# Reading a Helical Binder Against a Zinc Ribbon Protein

## The starting interface

The target is a C4-type zinc ribbon domain-containing protein; zinc ribbons are small folds in which cysteines typically hold a zinc ion. Everything here, structures and outcomes alike, is computed, and no assay has tested any of it.

Target sequence: MNKHLKQLIDLSIIDKEIDAFEPQIEEANANYEAALAKTKSIESDIENLSNEIKEEEVKKAKNELHLSELSQKLEENAKKSSEVKTEREMKSLQLEEEIAKEQVTFANEEIQRLEKIIEAKKEQIEAAKKVLEELTASLESVKADVDTKLEKINKERQEVFKRKESLLSDINQKGLAFYQKIRRWAKNTTVVPVEDQACMGCHMVIGDKVYADVIKGEDITTCPHCGRILYVKVNEE

Starting binder: SEERRAEKRWLENLLKNNKKDEIMLKKLVKILRKIGGKENEREAEKLEKIIKEIRETIKILKEDIRKF

A model of the two together, with the target as the first chain:
Amino acid sequence: MNKHLKQLIDLSIIDKEIDAFEPQIEEANANYEAALAKTKSIESDIENLSNEIKEEEVKKAKNELHLSELSQKLEENAKKSSEVKTEREMKSLQLEEEIAKEQVTFANEEIQRLEKIIEAKKEQIEAAKKVLEELTASLESVKADVDTKLEKINKERQEVFKRKESLLSDINQKGLAFYQKIRRWAKNTTVVPVEDQACMGCHMVIGDKVYADVIKGEDITTCPHCGRILYVKVNEE
Amino acid sequence: SEERRAEKRWLENLLKNNKKDEIMLKKLVKILRKIGGKENEREAEKLEKIIKEIRETIKILKEDIRKF
């Protein structure tokens, strides 16, 4: 096998190894980011519930003030009713009293409804705080595991980069330039085997002349269809 | 330079071949889907992936040829 072809095969293997680290890094970070996002979502839910409680408390306070006003109005109405001499005045005060008493009933019912809503939301906040505490405690463990994985991945990645630098120091520069050009479209399939007389990159059949050149392996032979660098796998020859 | 001219011709030949391959594979996909069946649809899906790669290759080859 041509020395320069062997170097390009080795470079292709190294480049595949380097590219394989990116999805590993993304996956490791994704686990931590998902856990962190969940804690932030729960924190946002607690804040929203807190604000909702404040709104319901304002409504409750308005109803309590209204009750105070109605109580005062009923006291004044009672005093006036002892002084009234005409049937028309008495009927007017009775209607006012009926309206005020009905409004007291509505206000008391609304206060009880609001108290139940506020208590339910407070219970939801306490449940969410408990879940948040558990998730926050587990976040430290998740981050430690992710950091350990990333450190191992980075050590392996640095080792592969050192192998690439060593290979590049001895590599034929014309071959490297050619490899890098093809890599623009072929990515990690820049150097591929021929199987069943077909380029394993573009899957097109290779003519007999080109195939014979690939089998010899004395020169760098490219696929006439896609430009990929071709070789044949050797089984103990 | 003569080396740049040879590179441009090489890229142009690759572009020509990729365009021919795309047309041929699109016709084959149409035939397989007209016949139908699970195995022919699986084969058509494999060919669609190859067609996608060919389209991307054509795009990059056009970009590189324009630099000359």
């Amino acid at each position: 096998m041509n020395k320069h072809l062997k170097q390009l095969i080795d470079l292709s293997i190294i480049d595949k190894e380097i590219d394989a680290f990116e999805p590993q890094i993304e996956e490791a970070n994704a686990n931590y980011e998902a856990a962190l996002a969940k804690t932030k979502s729960i924190e946002s839910d607690i804040e929203n519930l807190s604000n909702e409680i404040k709104e319901e408390e304002v409504k409750k306070a308005k109803n309590e003030l209204h009750l105070s006003e109605l109580s005062q109005k009923l006291e004044e109405n009672a005093k006036k009713s002892s002084e009234v001499k005409t049937e028309r005045e008495m009927k007017s005060l009775q209607l006012e009293e009926e309206i005020a008493k009905e409004q007291v009933t509505f206000a008391n019912e609304e206060i009880q409804r609001l108290e139940k809503i506020i208590e339910a939301k407070k219970e939801q906040i306490e449940a969410a705080k408990k879940v948040l505490e558990e998730l926050t405690a587990s976040l430290e463990s998740v981050k430690a595991d992710v950091d350990t994985k990333l450190e191992k991945i980075n050590k392996e990645r640095q080792e592969v980069f050192k192998r690439k630098e060593s290979l590049l120091s001895d590599i034929n520069q014309k071959g490297l330039a050619f490899y890098q050009k093809i890599r623009r479209w072929a990515k990690n399939t820049t150097v591929v085997p021929v199987e069943d007389q077909a380029c394993m990159g573009c899957h097109m059949v290779i003519g007999d002349k080109v195939y014979a050149d690939v089998i010899k392996g004395e020169d760098i032979t490219t696929c006439p269809h896609c430009g990929r660098i071709l070789y044949v796998k050797v089984n103990e020859e | 330079s003569e080396e740049r001219r040879a590179e441009k011709r090489w890229l142009e030949n690759l572009l020509k071949n990729n365009k021919k391959d795309e047309i041929m594979l699109k016709k084959l996909v149409k035939i397989l889907r007209k016949i139908g069946g699970k195995e022919n649809e699986r084969e058509a899906e494999k060919l669609e992936k190859i067609i996608k790669e060919i389209r991307e290759t054509i795009k990059i080859l056009k970009e590189d040829i324009r630099k000359f």

The binder is a 68-residue minibinder that lays two helices on the target. Its first helix carries W10, which covers the target's F178, K181, I182 and W185. Nearby, L11 and L14 rest on W185, and L14 also reaches C226 and G227. E7 forms a salt bridge with K181. Further along, the side chains of N17 and N18 hydrogen-bond to the backbone of P224 and H225, while D21 bonds to H225 and touches M204. On the second helix, I50 meets H203; T57, I60 and L61 gather on W185; and D64 pairs with R184.

Each trial applies a few mutations to the parent, the best design so far. They carry forward only if the new design is predicted to bind better.

## Target W185 and the cysteine loops

Trial 1 is L11F + N17L + N18S. In the parent, L11 packs against the target's W185, and the two asparagines hold the backbone of P224 and H225. What this set does to binding, by prediction, is weaken it. The model finds no reliable pose for the variant, so its new contacts can't be read. One likely factor is N17L, since leucine cannot replace a side-chain hydrogen bond.

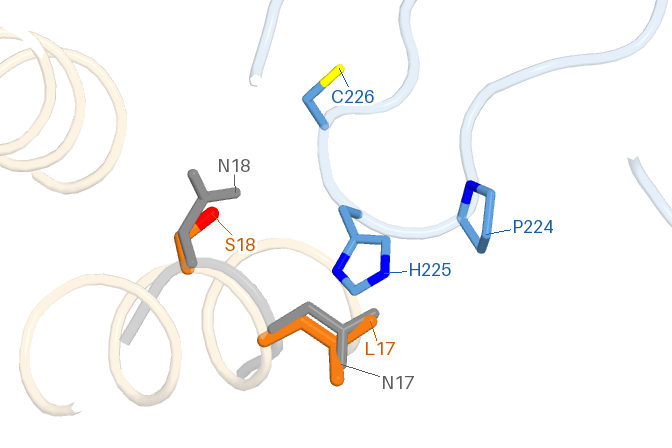
N17L and N18S laid onto the earlier design's pose near the target's P224, H225 and C226, with old side chains gray, new ones orange and target residues blue. Each close-up shows one of several predicted models, with close polar atoms joined by dashes; only those that persist from model to model count as bonds in the text.

Trial 2 is W10M + N18L + I60M. W10 spans F178, K181, I182 and W185 on the target, N18 bonds to the backbone of H225, and I60 sits on R184 and W185. In this variant, the binder's modelled hold on the target is much weaker. Again no dependable pose emerges. Methionine is greasy but not aromatic, so W10M probably gives up much of the broad, flat surface of tryptophan.

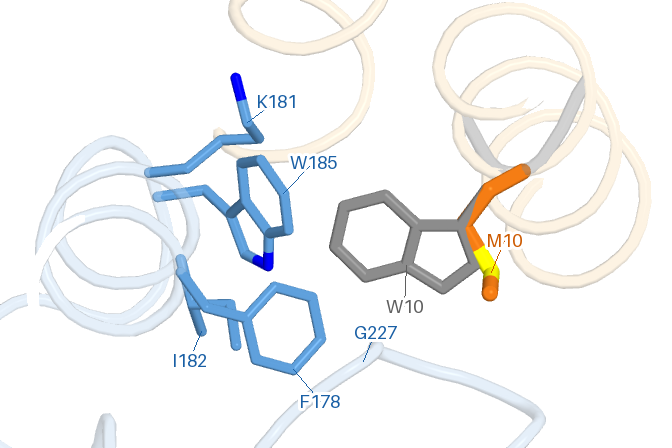
W10M laid onto the earlier design's pose, beside the target's F178, K181, I182 and W185.

Trial 3 is L11M + L14Q + D21E. L11 and L14 both lie on the target's W185, L14 also touches C226 and G227, and D21 bonds to H225. Applied to this binder, the set is predicted to be highly detrimental to binding the target. The new contacts remain unresolved. L14Q is a plausible contributor, because it puts a polar side chain where a greasy one was packed.

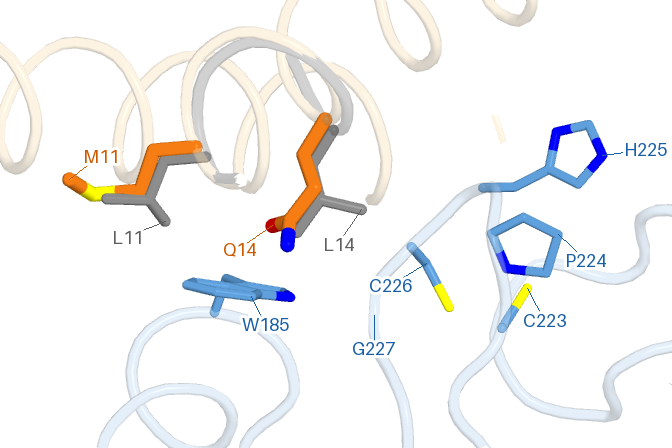
L14Q and L11M laid onto the earlier design's pose, near the target's W185, P224, C226 and G227.

Trial 4 is L14I + L61I + E63N. L14 packs as before, L61 rests on the target's W185 from the second helix, and E63 only grazes R184. The predicted effect on binding is negative, though not among the most severe so far. The variant's placement is uncertain. Isoleucine is as greasy as leucine but branches closer to the backbone, so a poorer fit is possible at either position.

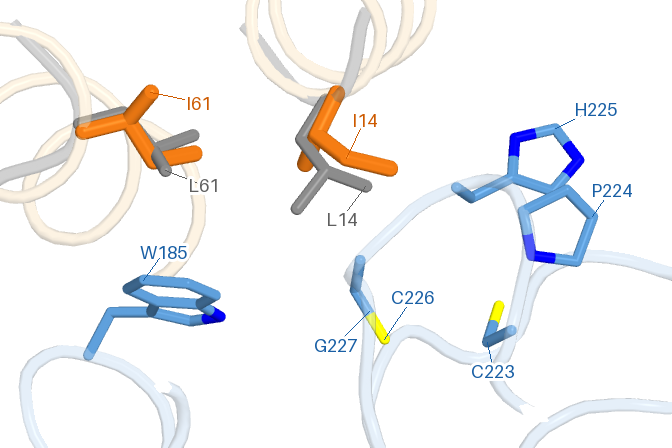
L14I and L61I laid onto the earlier design's pose, near the target's W185, P224, C226 and G227.

## The charged helix: target K181 and R184

Trial 5 is E7Q + L11Y + I60D. E7 pairs with the target's K181, L11 packs on W185, and I60 covers R184 and W185. Should the binder carry these three, its affinity for the target is expected to fall. No trustworthy contacts can be listed for the variant. E7Q removes the negative charge that answers K181, which likely costs something.

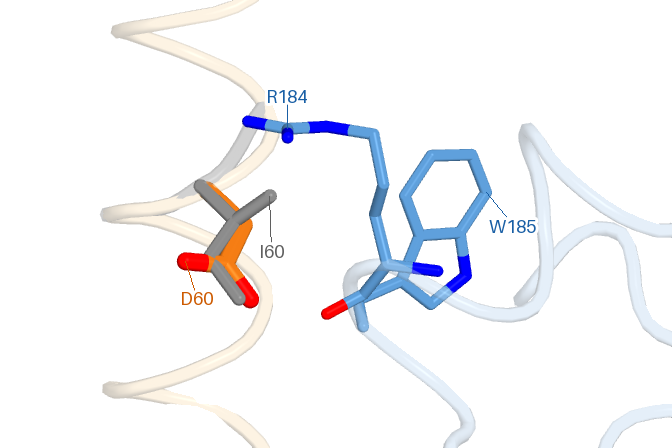
I60D laid onto the earlier design's pose, beside the target's R184 and W185.

Trial 6 is L11M + D21Q + T57I. L11 and T57 touch the target's W185 from separate helices, and D21 contacts M204 and bonds to H225. What the set does to binding, in the model, is weaken it severely. The altered interface is not resolved with confidence. D21Q trades an acid for a longer, neutral side chain, which may suit H225 less well.

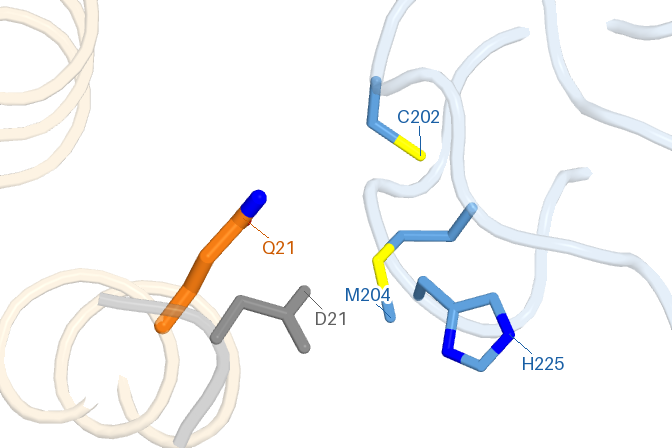
D21Q near the target's C202, M204 and H225.

Trial 7 is L14F + I60V + D64S. L14 packs on the target's W185, C226 and G227, I60 lies on R184 and W185, and D64 makes a salt bridge with R184. In this variant, the computed hold on the target is far weaker. The model leaves the new contacts unclear. Serine carries no charge, so D64S probably forfeits the pairing with R184.

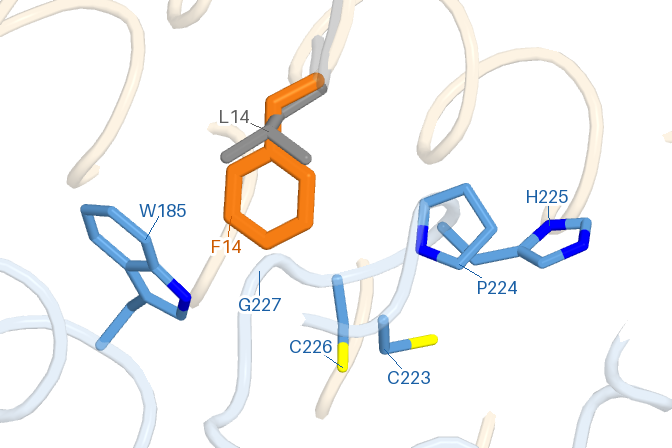
L14F laid onto the earlier design's pose, near the target's W185, P224, C226 and G227.

Trial 8 is E7R + N18M + E63K. E7 is paired with the target's K181, N18 bonds to the backbone of H225, and E63 lies at the edge of R184. Applied to this binder, the set is predicted to be strongly detrimental to binding the target. Its pose is too uncertain to interpret directly. Both E7R and E63K place positive charge near positive target residues, so repulsion is the natural suspect.

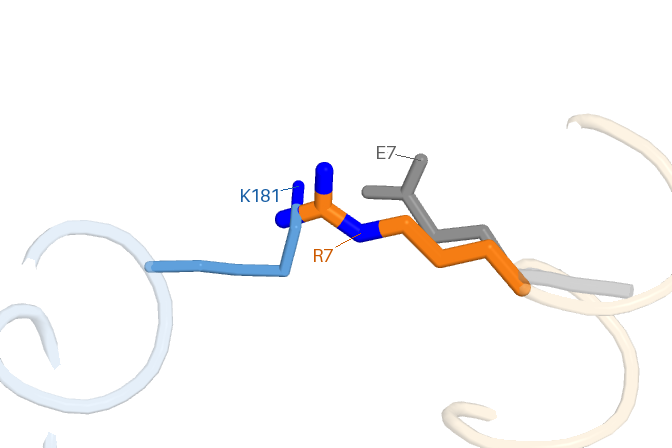
E7R laid onto the earlier design's pose, beside the target's K181.

Trial 9 is E7Y + L14Y + K67E. E7 and L14 hold their usual places on the target's K181 and on W185, C226 and G227, while K67 sits close to R184, a like charge. The predicted effect on binding is strongly negative. No firm contacts are available. K67E should ease a repulsion on paper, but any gain does not rescue the set; E7Y, which loses the charge facing K181, may be part of the cost.

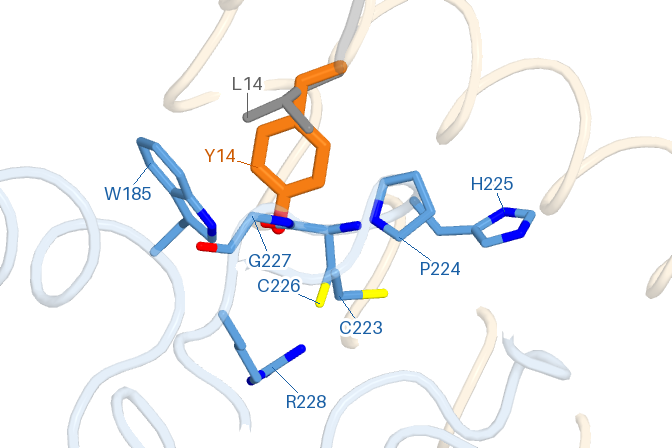
L14Y laid onto the earlier design's pose, near the target's W185, P224, C226 and G227.

## The second helix and target H203

Trial 10 is K46F + K49R + L61W. Neither K46 nor K49 has a steady target contact in the parent, and L61 packs on the target's W185. Should the binder carry this set, its affinity for the target is predicted to rise by a large margin. All three mutations carry forward. F46 now packs on H203, and W61 covers I182 as well as W185, while R49 still touches nothing steadily. W10 gains a hydrogen bond to T222, though it and L11 lose their packing on W185. The added aromatic surface is the likeliest source of the gain, but the trial does not separate F46 from W61.

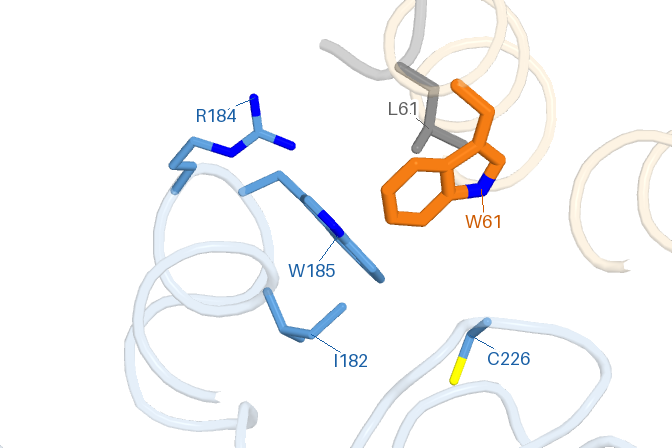
L61W near the target's I182, R184, W185 and C226.

Trial 11 is L14Y + L25Y + F46P. In the new parent, L14 packs on the target's P224, C226 and G227, L25 lies at the margin of M204, and F46 covers H203. What this set does to binding, by prediction, is weaken it greatly. The resulting contacts cannot be trusted. Proline usually disrupts a helix, and F46P also removes the aromatic ring, so it is a reasonable suspect.

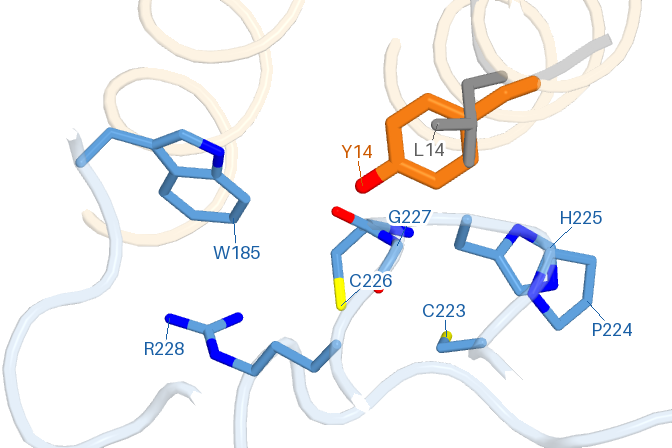
L14Y laid onto the earlier design's pose, near the target's W185, P224, C226 and G227.

Trial 12 is W10Q + M24T + F46L. W10 packs on the target's F178, K181, I182, T222 and G227 and bonds to T222; M24 lightly meets M204; F46 sits on H203. In this variant, the binder's hold on the target is modelled as much weaker. The new arrangement stays undefined. W10Q swaps a large aromatic for a smaller polar group, which probably leaves the greasy surface poorly covered.

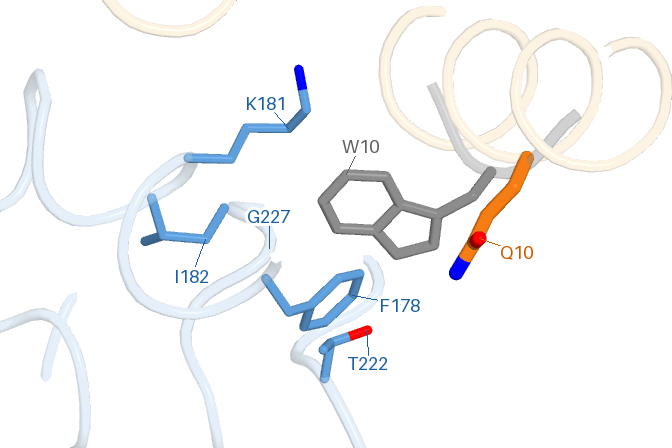
W10Q laid onto the earlier design's pose, beside the target's F178, K181, I182 and T222.

## The loops around target G201, M204 and H225

Trial 13 is N18G + K30R + E53Q. N18 bonds to the backbone of the target's H225, K30 has no steady contact, and E53 touches W185 and pairs with R228. Applied to this binder, the set is predicted to be beneficial for binding the target, a plain gain. These mutations join the parent. G18 and R30 make no steady contact, and Q53 merely brushes G201. Elsewhere, W10 and L11 regain W185 and E7 again packs on K181, but W10 loses T222 and D64 loses a salt bridge with K181. The mutated positions themselves do not explain the gain; the recovered packing on W185 may.

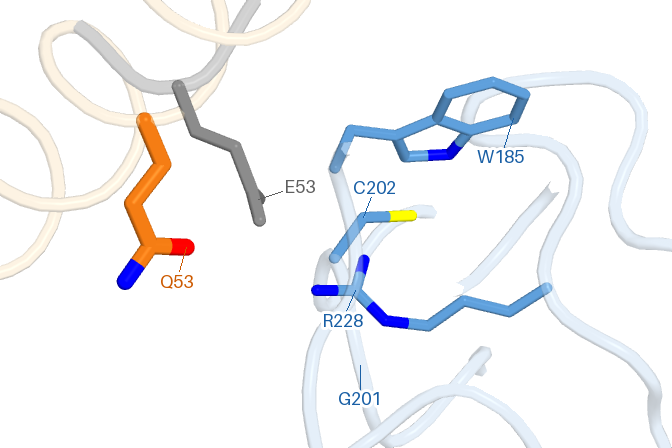
E53Q near the target's W185, G201, C202 and R228.

Trial 14 is L25Q + I50L + I60V. L25 lies near the target's M204, I50 packs on H203, and I60 on R184 and W185. The predicted effect on binding is strongly negative. The changed contacts are not dependable. These are modest changes apart from L25Q, and the contacts do not say which matters; valine's smaller size at position 60 is one possible cost.

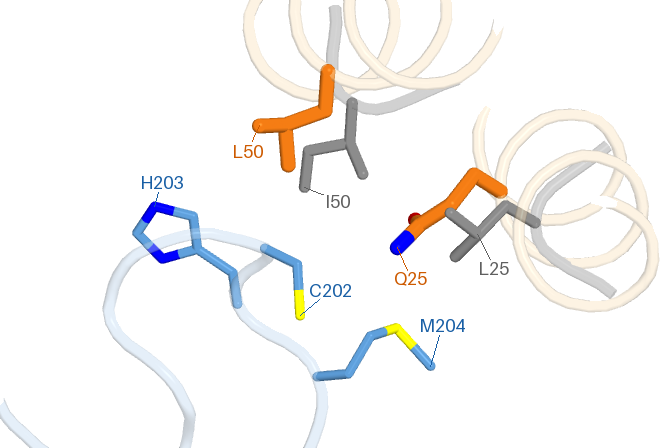
I50L and L25Q near the target's C202, H203 and M204.

Trial 15 is E7D + N17Y + D21R. E7 pairs with the target's K181, N17 holds the backbone of P224, and D21 touches M204 and H225 while bonding to the latter. Should the binder carry these, its affinity for the target is expected to fall sharply. The model offers no secure view of the new contacts. D21R reverses the charge beside H225 and is much bulkier, so it may be poorly accommodated.

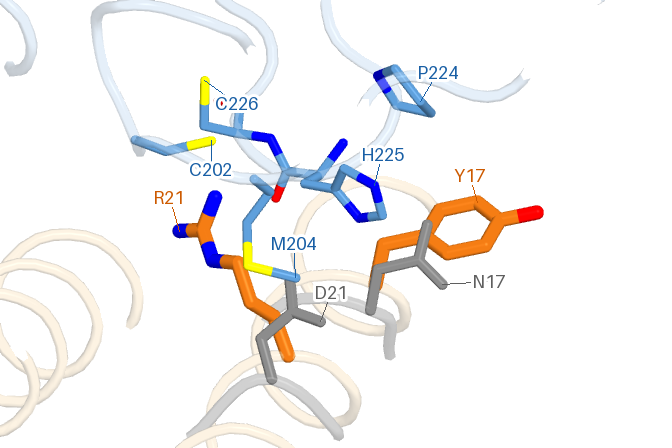
D21R and N17Y near the target's C202, M204, P224 and H225.

Trial 16 is E7R + M24I + I50R. E7 again faces the target's K181, M24 skims M204, and I50 packs on H203. What the set does to binding, in the computation, is weaken it severely. The variant's interface is left unsettled. E7R sets positive against positive at K181, a likely penalty.

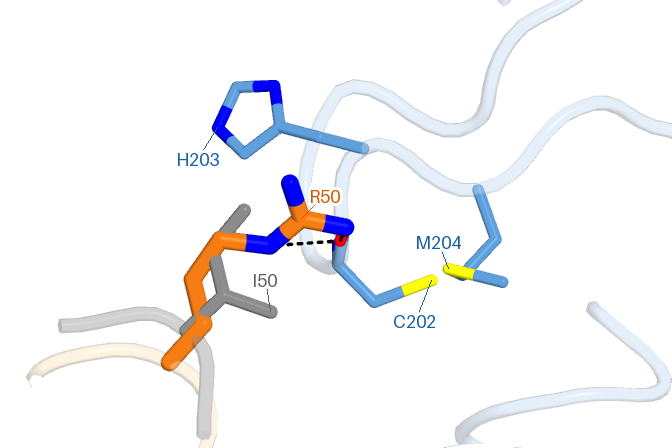
I50R near the target's C202, H203 and M204.

## Where both helices meet target W185

Trial 17 is T57V + W61I + D64Y. T57 packs on the target's W185, W61 on W185 and C226, and D64 pairs with R184. In this variant, the predicted hold on the target is far weaker. This time the contacts are readable: V57 and I61 still touch W185, and Y64 packs on K181, R184 and W185. But I61 no longer reaches C226, I60 loses R184, and the salt bridges from positions 63 and 64 to R184 are gone. Losing that charge pairing probably outweighs the new tyrosine packing.

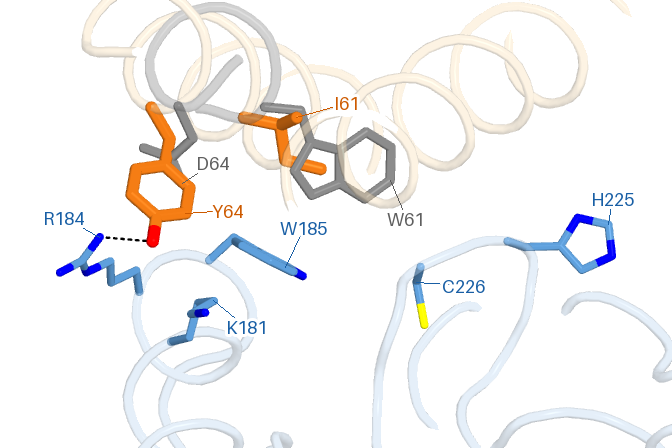
D64Y and W61I near the target's K181, R184, W185 and C226.

Trial 18 is E7D + W10F + L11W. E7 pairs with the target's K181, W10 covers F178, K181, I182 and W185, and L11 packs on W185. Applied to this binder, the set is predicted to be severely detrimental to binding the target. Its new contacts are not established. Phenylalanine keeps an aromatic ring but is smaller than tryptophan, so W10F may cover less of the surface.

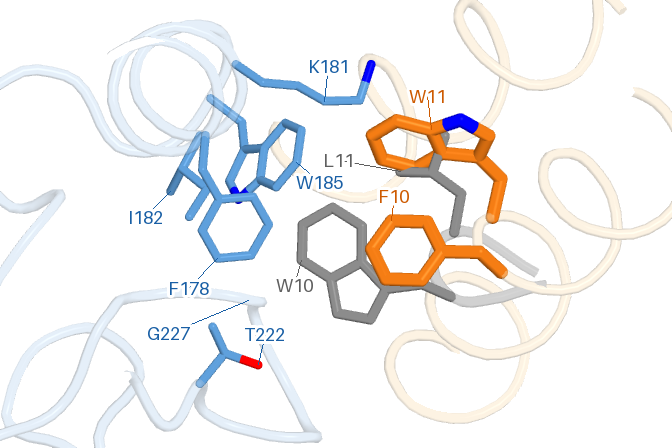
W10F and L11W laid onto the earlier design's pose, near the target's F178, K181, I182 and W185.

The best design overall is therefore the parent from Trial 13, which carries K46F + K49R + L61W + N18G + K30R + E53Q and is predicted to bind far better than the starting binder.

Final binder: SEERRAEKRWLENLLKNGKKDEIMLKKLVRILRKIGGKENEREAEFLERIIKQIRETIKIWKEDIRKF

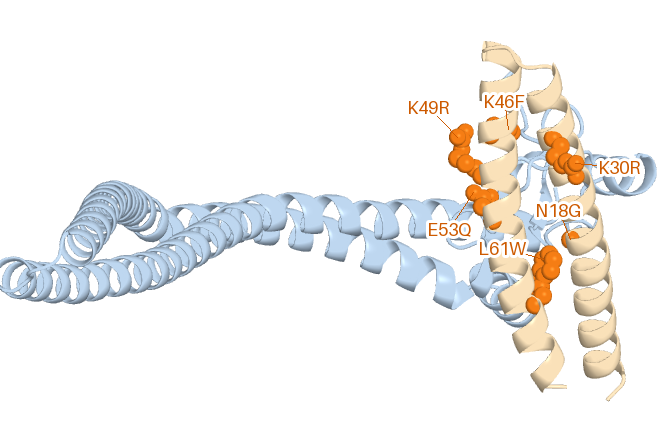
The whole final complex, with the target pale blue, the binder pale orange and the side chains that differ from the start shown as orange spheres.

## What this target wants from a binder

The predictions favor a greasy, partly aromatic core around the target's W185. Tryptophan at binder position 10 is the centerpiece: methionine, glutamine and phenylalanine all appear only in weakened sets. Leucine is favored at 11 and 14, where neither polar nor other greasy replacements occur in an improved design. Isoleucine is likewise favored at 60. Position 61 appears to prefer tryptophan, and phenylalanine at 46 gives H203 a partner, with isoleucine 50 beside it.

Around that core, the target's positive residues call for acids: E7 for K181, and E63 and D64 for R184. Positive replacements at 7 and 63 are best avoided, and even aspartate at 7 appears only in losing sets. D21, beside H225 and M204, is also best kept, as is N17 on the backbone of P224. N18 looks more negotiable, since glycine there belongs to an improved set although serine, leucine and methionine do not.

These lessons keep their doubt. Every trial combines three mutations, so none proves the effect of a single one, and most weakened variants lack a reliable pose. The safest reading is to preserve the W185 core and the acidic partners, and to add aromatic surface where a second-helix residue can reach the target.